The target is the HicA protein from Gammaproteobacteria: MSKIDKVIQKMRDNPRDWKLDSLEVIAKRFDIQVRKSGGSHAVFMHKDSNIVVTIPAKRPIKAVYIYQFLVLLDDIGA

The starting antibody Fv, with VH and VL each numbered sequentially: VH: EVQLVQSGAEVKKPGASVKVSCKASGYNFTYYPIHWVRQAPGQGLEWIGYILPYAGLTTYRRKFQGRVTMTADTSTSTVYMELSSLRSEDTAVYYCARDLTLSYAFIALAYWGQGTLVTVSS VL: DVQVTQSPSSLSASVGDRVTITCRSSQSITDSDGIKLLSWYLHKPGKAPQLLIYEASNRASGVPDRFSGSGSGTDFTLTISSLQPEDFATYYCQQSYDDILTFGQGTKVEIK

Predicted starting complex, target first:
């Protein structure tokens, strides 16, 4: 199990206290595109999925958005 | 096609509970929150909350916190909304609804169940 | 929670009239990328609500082009350019800032 796979499993176990930077690291590993223009939210998308995850830049990140990020990962087979 | 089919009308006495079902079809059930919205006679639309079936995550409007419970059964693609300690002002048509897109930050409720009339009378 | 207030609460109009309904939010619901977190619905007695407009100005599928939406920040409008007999209904705006939804109190449009 890679280091990233362990982080994802930790996120599945507890969706609290995640930072946007952590999502961006995971996104880079799986070729998920990230757009942050304007600074109010981050948009995550992947060429092989119709799911677009939009996460407010507001801290803390609500668990619903962490679960939505995990839904994107599941849809692309990560 | 996306469809949301709700359980039938209910008549309840004050102090009882009601559990309304909403069966979803035509999409990946676990990926989308299901929202609940009601309209009491002569009143506007009122959002109650949502459940995300992926993890059973719920968010309830503060007014309903402590009286509402939403659950999901992924094996039947069905969500349930239970409202307890019913009062006459809980008489309403209750709707389940799903967002137009997968972008959860921008919610526009495009798909609606047919509504379930819950009547609370002594 | 962000609140939205509609104006007017009701109106009467004739077939063919231009109708404008306003919605004002208690805080900005336009993000810094210009994304507008406001939707409009039509609701008739005995029927489920129908989505008309999403993201302030986009018509939902099957919605006639006499319906249009505009606005930004805290101020939004729904316009019916030429009122038809089937347009008598109650109209609601709805905001969705940060996964919390609130509806306006509604605007009842009556046909003379």
């Amino acid at each position: 199990m890679s280091k990233i796979d362990k982080v994802i499993q930790k996120m599945r176990d507890n969706p609290r206290d995640w930072k946007l930077d952590s999502l961006e690291v995971i996104a880079k590993r799986f070729d998920i595109q990230v757009r942050k223009s304007g600074g109010s939210h981050a948009v995550f998308m992947h060429k092989d999925s119709n799911i677009v995850v939009t996460i407010p830049a507001k801290r803390p990140i609500k668990a619903v958005y962490i679960y939505q990020f995990l839904v994107l990962l599941d849809d692309i087979g990560a | 096609e996306v469809q949301l089919v709700q359980s039938g009308a209910e008549v309840k006495k004050p102090g009882a509970s009601v559990k309304v079902s909403c069966k979803a079809s035509g999409y990946n059930f676990t990926y989308y929150p299901i929202h609940w919205v009601r309209q009491a006679p002569g009143q506007g639309l009122e959002w109650i909350g949502y459940i995300l079936p992926y993890a059973g995550l719920t968010t309830y409007r503060r007014k309903f916190q402590g009286r509402v419970t939403m659950t999901a059964d992924t094996s039947t693609s069905t969500v349930y909304m239970e409202l307890s300690s019913l009062r006459s002002e809980d008489t309403a048509v209750y709707y389940c609804a799903r967002d137009l897109t997968l972008s959860y930050a921008f919610i526009a409720l495009a798909y609606w169940g047919q509504g379930t009339l819950v009547t609370v009378s002594s | 929670d962000v609140q939205v207030t509609q104006s007017p609460s009701s109106l009467s109009a004739s077939v063919g009239d231009r109708v404008t309904i306003t919605c004002r939010s208690s805080q900005s619901i336009t993000d810094s990328d210009g994304i507008k977190l406001l939707s409009w619905y039509l609701h008739k007695p005995g029927k489920a609500p129908q989505l008309l407009i999403y993201e302030a100005s986009n018509r939902a599928s099957g919605v006639p082009d006499r319906f249009s939406g505009s606005g930004s920040g805290t101020d939004f409008t729904l316009t019916i350019s030429s009122l038809q007999p089937e347009d008598f209904a109650t109209y609601y705006c709805q905001q969705s800032y940060d996964d919390i939804l609130t509806f306006g109190q509604g605007t009842k449009v009556e046909i003379k």

Every structure and binding outcome here is a computed prediction, and none has been measured.

## Mutant 1: VH L102V

Shortening a CDR-H3 leucine with VH L102V leaves predicted affinity about the same. The leucine only grazes HicA's I51 and V52, while valine sits against I51 and Q68. Elsewhere, VH Y104 picks up target V64, but VL D98 loses its salt bridge to target K58. The gains and losses may simply cancel, and the starting design remains the parent.

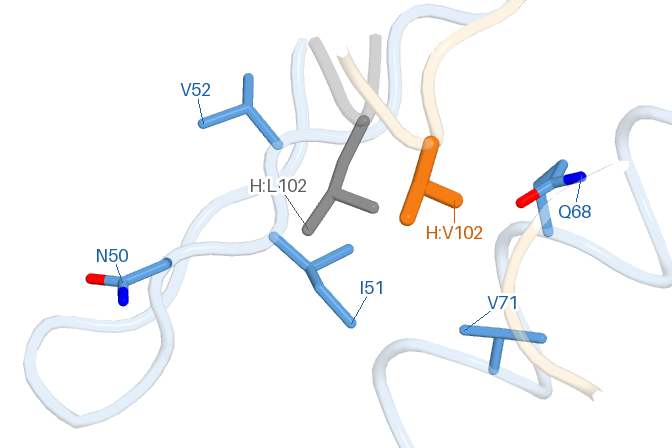
VH L102V, with the old side chain in gray, the new one in orange, and target residues including I51, V52 and Q68 in blue. In every panel, a dashed line is a polar contact in that particular model; only those that persist from model to model count as bonds in the text.

## Mutant 2: VH L57V + VH Y104F

VH L57V + VH Y104F scores below the parent and is dropped. In the parent, L57 of CDR-H2 covers the target's helical residues A63, V64 and Y67, and Y104 of CDR-H3 leans on target Q68. The mutant cannot be placed reliably on HicA, so there are no new contacts to compare. The shorter side chain, the missing hydroxyl or both could be responsible.

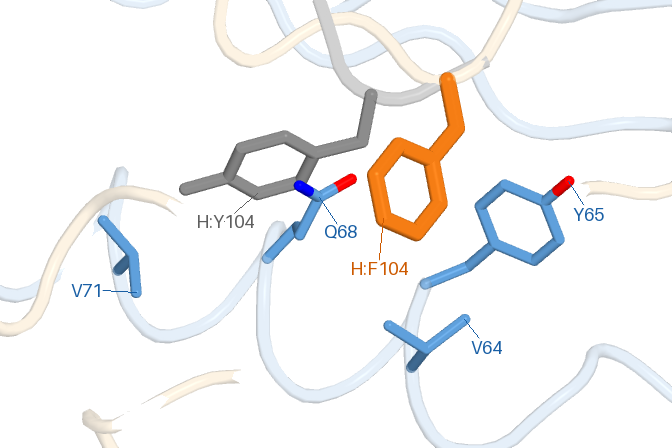
VH Y104F beside target V64, Y65, Q68 and V71.

## Mutant 3: VH Y31R

In CDR-H1, VH Y31R is expected to hurt badly. The tyrosine does double duty, lying against HicA's I51, V71 and D75 while hydrogen bonding to D75. Arginine could in principle pair with that aspartate, but no dependable complex emerges. It is probably a poor stand-in for an aromatic ring on the hydrophobic part of this patch.

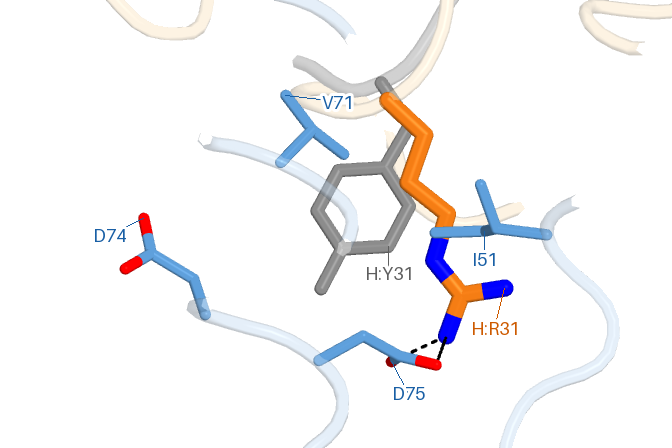
VH Y31R with target I51, V71, D74 and D75.

## Mutant 4: VH Y31K

With lysine at the same site, VH Y31K, predicted affinity is again far lower than the parent's. The binding pose is uncertain, leaving no clear replacement for the tyrosine's contacts with target I51, V71 and D75. Together, the basic substitutions suggest that a complementary charge cannot make up for the ring.

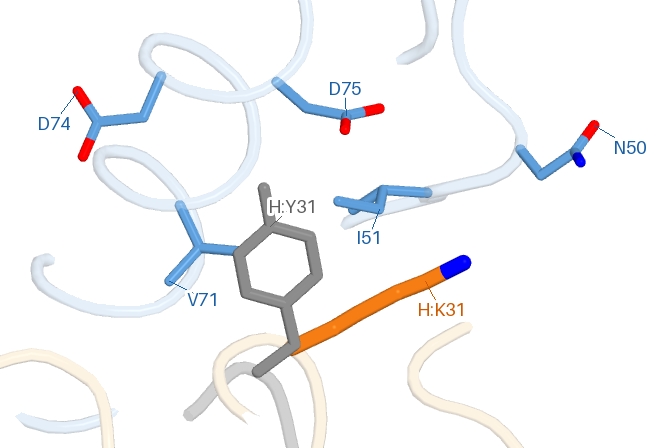
VH Y31K near target I51, V71, D74 and D75.

## Mutant 5: VL D33K + VL I35Q

The CDR-L1 pair VL D33K + VL I35Q scores about level with the parent and is not kept. VL D33 forms a salt bridge with HicA's R35 and hydrogen bonds to its H41 and G38 backbone, while VL I35 rests on the same histidine. Neither replacement holds a steady contact. Losing these interactions at so little cost suggests that they contribute less than their chemistry might imply.

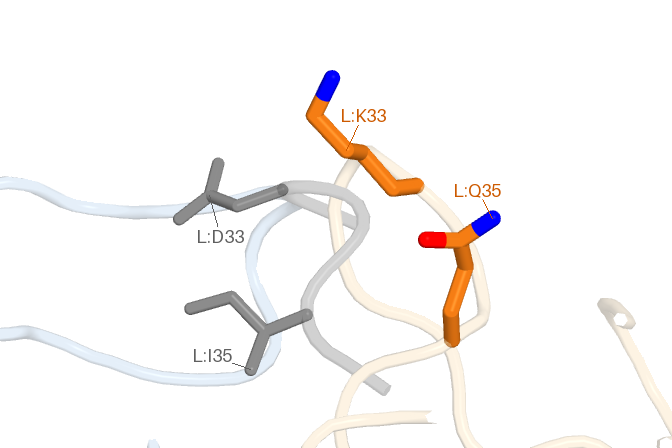
VL D33K + VL I35Q, with the parent overlaid on the new pose and no target residue close enough to draw.

## Mutant 6: VH A55W

VH A55W, in CDR-H2, scores far below the parent. The alanine's methyl group tucks against target Y67, and the tryptophan version has no trustworthy pose. The likely problem is space, since an indole ring needs much more room beside the target helix than a methyl does.

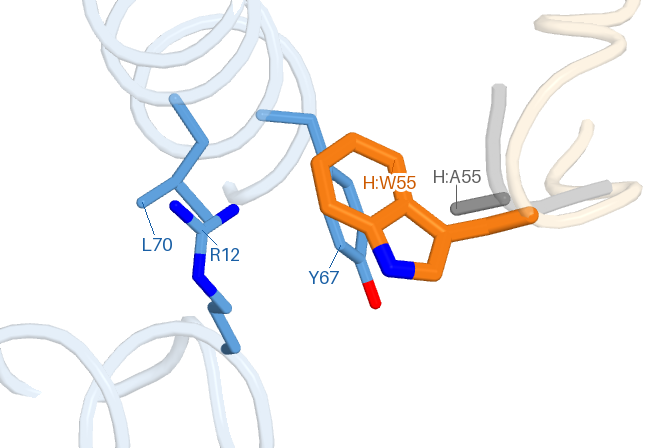
VH A55W laid onto the parent's pose, beside target R12, Y67 and L70.

## Mutant 7: VH L57K

Predicted affinity is much lower with VH L57K. Leucine suits the largely nonpolar surface of HicA's A63, V64 and Y67, whereas the lysine mutant does not settle into a convincing complex. Lysine would plausibly have to shed water here without finding a partner for its charge.

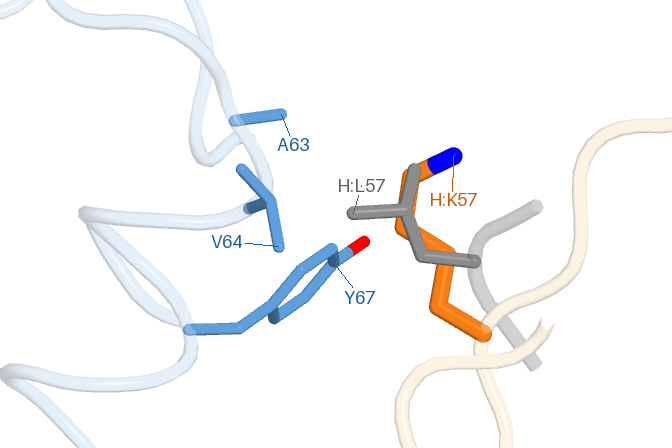
VH L57K facing target A63, V64 and Y67.

## Mutant 8: VH A108G

Removing a methyl group from CDR-H3 with VH A108G is expected to hurt a great deal. The contacts do not explain this, as the alanine has no stable contact with HicA and the mutant's pose is unreliable. One possibility is that glycine's extra backbone freedom loosens the loop that presents the contacting residues.

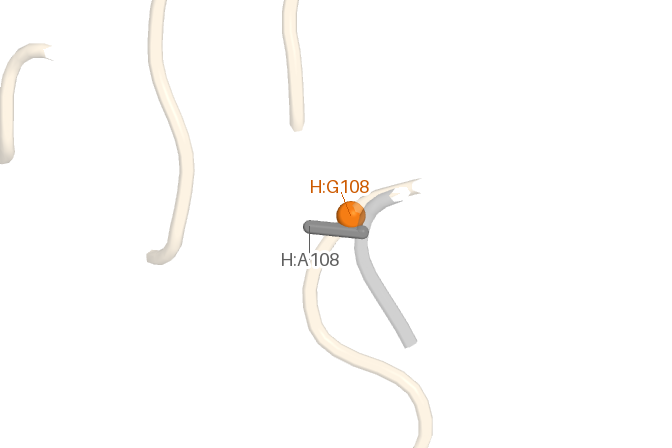
VH A108G laid onto the parent's pose, with no target residue near enough to show.

## Mutant 9: VL D98Y

VL D98Y, in CDR-L3, makes little difference to predicted affinity. The aspartate forms salt bridges with target K58 and K62 and a hydrogen bond with target Y65. Tyrosine instead packs against those residues and target P56, while VH A105 loses touch with target T54. Packing appears to compensate for the lost charge pairing, and the parent keeps its aspartate.

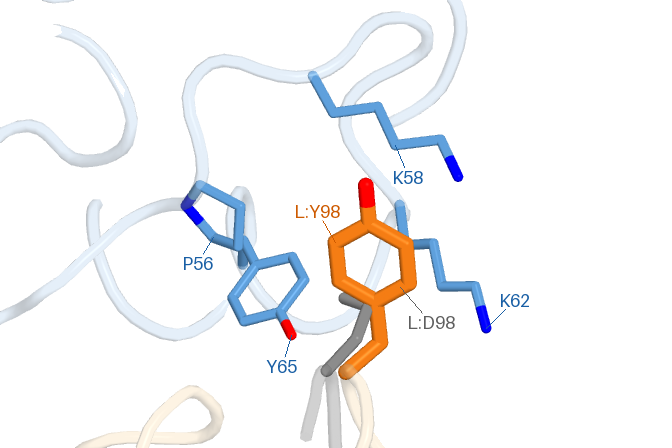
VL D98Y among target P56, K58, K62 and Y65.

## Mutant 10: VH L52I

Swapping a CDR-H2 leucine for its isomer, VH L52I, gives a mutant that scores far below the parent. Leucine rests against HicA's Y67, but with isoleucine no binding mode can be assigned with confidence. Size and hydrophobicity hardly change, which points to shape: a branch next to the backbone may fit poorly here.

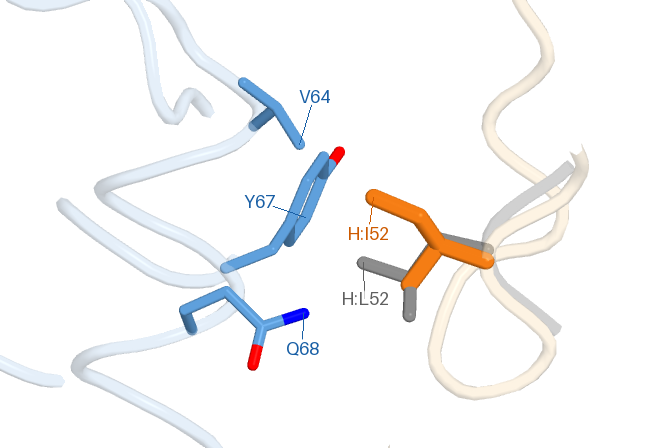
VH L52I next to target V64, Y67 and Q68.

## Mutant 11: VH L52F

Phenylalanine at the same position, VH L52F, is expected to help, and this mutant becomes the parent. Where leucine reaches only target Y67, the ring spreads across V64, Y67, Q68 and V71 on the HicA helix. A broad, flat, nonpolar side chain seems to match this surface well.

Other contacts adjust too. VH Y104 gains target H41, T54 and P56, while VH A105 leaves T54 and VL D98 gives up its salt bridge to target K58.

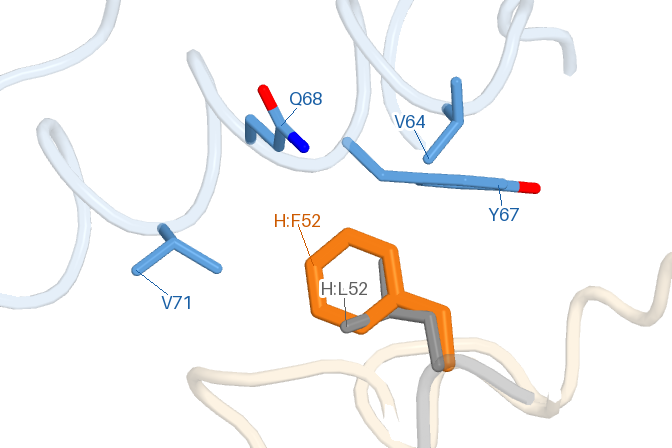
VH L52F with target V64, Y67, Q68 and V71.

## Mutant 12: VL D33W

VL D33W lowers predicted affinity relative to the new parent. In this background the aspartate hydrogen bonds to HicA's S40 and H41. Tryptophan keeps the S40 bond and extends its packing to target S37 and V43, but the H41 bond disappears, as does the backbone hydrogen bond from VL D98 to target K62. Since lysine is tolerated here in mutant 5, the ring's bulk is a likelier cause than the loss of negative charge.

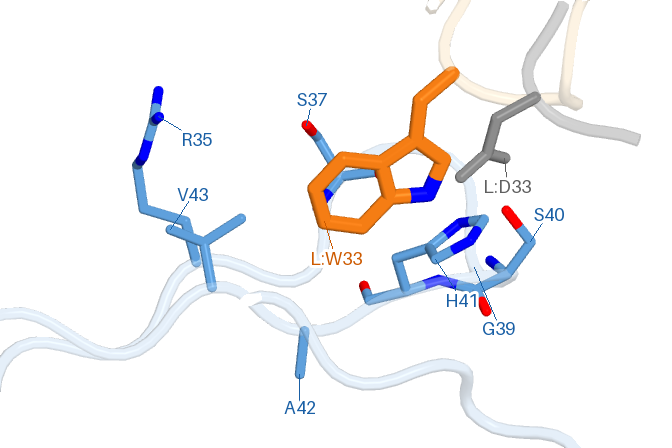
VL D33W among target residues including S37, S40, H41 and V43.

## Mutant 13: VH Y50M

In CDR-H2, VH Y50M is expected to be roughly neutral and is not carried forward. Tyrosine sits against target V64, which methionine only brushes. VH F52 and VH L57 also cover that valine, which may explain why a lighter touch costs so little.

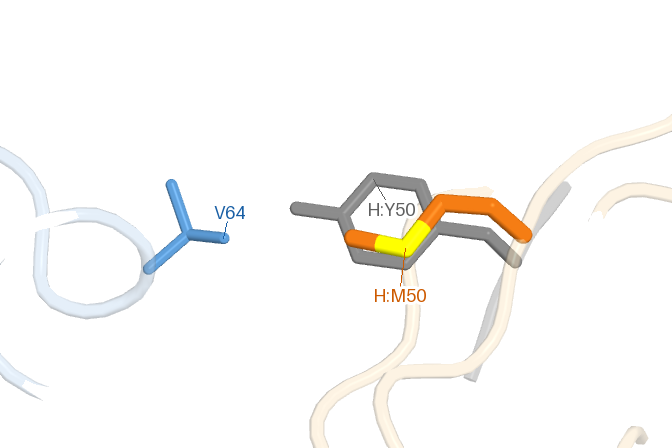
VH Y50M beside target V64.

## Mutant 14: VH Y31R

Tried on the parent that now carries VH F52, VH Y31R again scores far below it. This time there is a pose to read: arginine contacts HicA's I51, V71 and D75 and forms a salt bridge with D75. However, VH F52 loses target V71, and VH Y104 loses target H41 and P56. Even with the charge pair in place, arginine apparently fails to support the surrounding packing as tyrosine does.

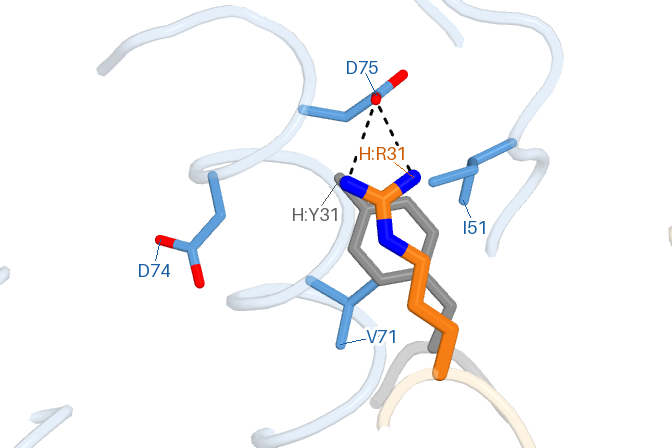
VH Y31R alongside target I51, V71, D74 and D75.

## Mutant 15: VH F52Y + VH L102I

The combination VH F52Y + VH L102I is expected to hurt, so the parent stands. VH Y52 retains target V64, Y67 and Q68 but loses V71. VH I102 keeps the leucine's contacts with target Q68 and V71, adds I51, and hydrogen bonds to Q68 through its own backbone. Meanwhile, VH Y104 trades target H41 and T54 for V64 and Q68, and VH Y54 stops packing against target D74. The added hydroxyl may disturb the fit on the helix, but the pair does not reveal which substitution is at fault.

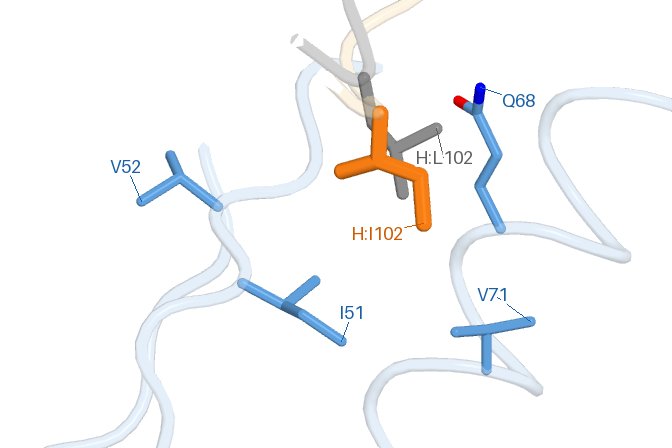
VH L102I near target I51, V52, Q68 and V71.

## Mutant 16: VH Y104S + VL D99Y

The combination VH Y104S + VL D99Y scores above the parent, and both substitutions are carried forward. In CDR-H3, a tyrosine touching HicA's H41, T54, I55, P56 and Y65 gives way to a serine that only skims the target. In CDR-L3, an aspartate hydrogen bonded to target Y65 becomes a ring lying against V64 and Y65.

The neighbors shift as well. VH S103 gains target V53, VH L102 moves from target Q68 toward N50 and I51, and VL D33 loses its hydrogen bond to target H41. The benefit could come from the new aromatic packing, from room for CDR-H3 to resettle, or from both, since neither substitution is tested alone.

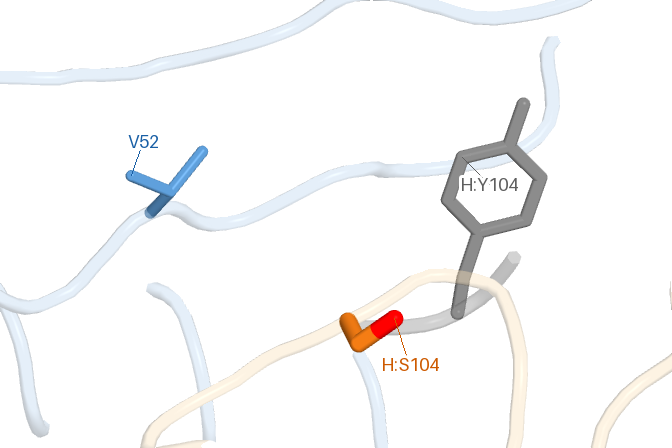
VH Y104S near target V52, with the parent overlaid on the new pose.

## Mutant 17: VH L102V

On this parent, VH L102V gives higher predicted affinity and is kept. Leucine touches HicA's N50 and I51, while valine holds on to I51 and makes a hydrogen bond from its own backbone to target Q68. Next door, VH S103 gains a hydrogen bond to the backbone of target T54, and VH A105 moves from T54 to target H41.

The same substitution is neutral in mutant 1, so its value depends on context. The intervening changes may let a shorter side chain bring the loop into better hydrogen bonding positions.

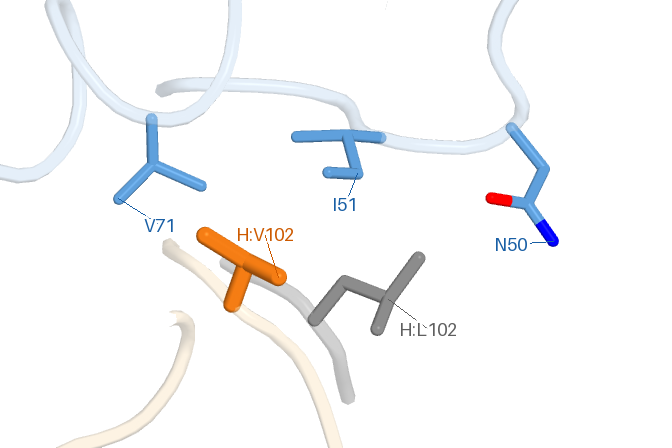
VH L102V with target N50, I51 and V71.

## Mutant 18: VL D31S

Predicted affinity is essentially unchanged by VL D31S in CDR-L1, and the parent is retained. Aspartate packs against and hydrogen bonds to target S40 and H41, which serine scarcely reaches. VL D33 also loses its backbone hydrogen bond to target S40. As in mutant 5, some polar contacts from this loop appear dispensable.

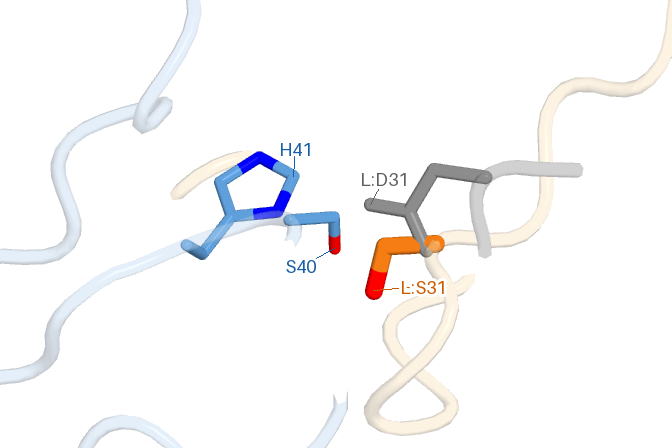
VL D31S beside target S40 and H41.

## The final design

Mutant 17 is the best design overall. It carries VH L52F + VH L102V + VH Y104S + VL D99Y, scores far above the start, and has a confidently predicted interface.

Its sequence is: VH: EVQLVQSGAEVKKPGASVKVSCKASGYNFTYYPIHWVRQAPGQGLEWIGYIFPYAGLTTYRRKFQGRVTMTADTSTSTVYMELSSLRSEDTAVYYCARDLTVSSAFIALAYWGQGTLVTVSS VL: DVQVTQSPSSLSASVGDRVTITCRSSQSITDSDGIKLLSWYLHKPGKAPQLLIYEASNRASGVPDRFSGSGSGTDFTLTISSLQPEDFATYYCQQSYDYILTFGQGTKVEIK

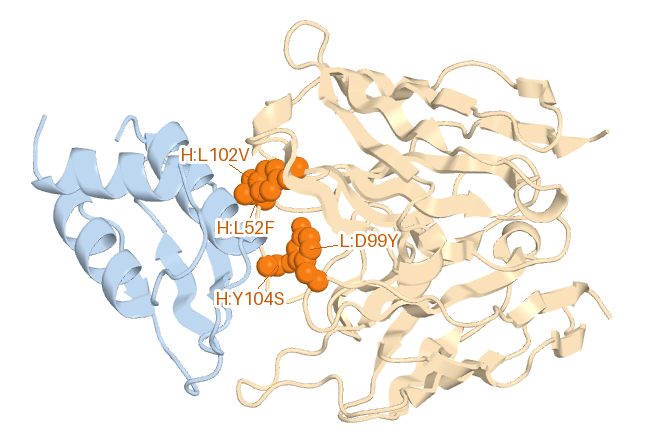
The final complex, with HicA in pale blue, the Fv in pale orange, and side chains that differ from the start as orange spheres.

## What HicA wants from a binder

The predictions favor aromatic and nonpolar side chains over HicA's helical surface from A63 to D75 and the neighboring I51. VH 31 prefers tyrosine, which combines packing with a hydrogen bond to target D75. VH 52 does best with phenylalanine, VH 57 with leucine and VH 55 with a small alanine. VH Y54 adds packing and hydrogen bonds to target R12 and D74, although no substitution tests its importance.

In CDR-H3, the favored arrangement has compact residues, VH V102 and S104, on either side of VH S103, which hydrogen bonds to target Q68 and the T54 backbone. It comes together with VL Y99 against target V64 and Y65, and is best treated as a set. There is more latitude at VH 50 and at VL 31, 33, 35 and 98, where some substitutions remove or replace contacts with little predicted effect.

The changes to avoid, by these predictions, are positive charge at VH 31 or 57, isoleucine at VH 52, tryptophan at VH 55 or VL 33, and glycine at VH 108, even though that last position makes no steady contact. On this target, a close nonpolar fit along the helix appears to matter more than an extra salt bridge.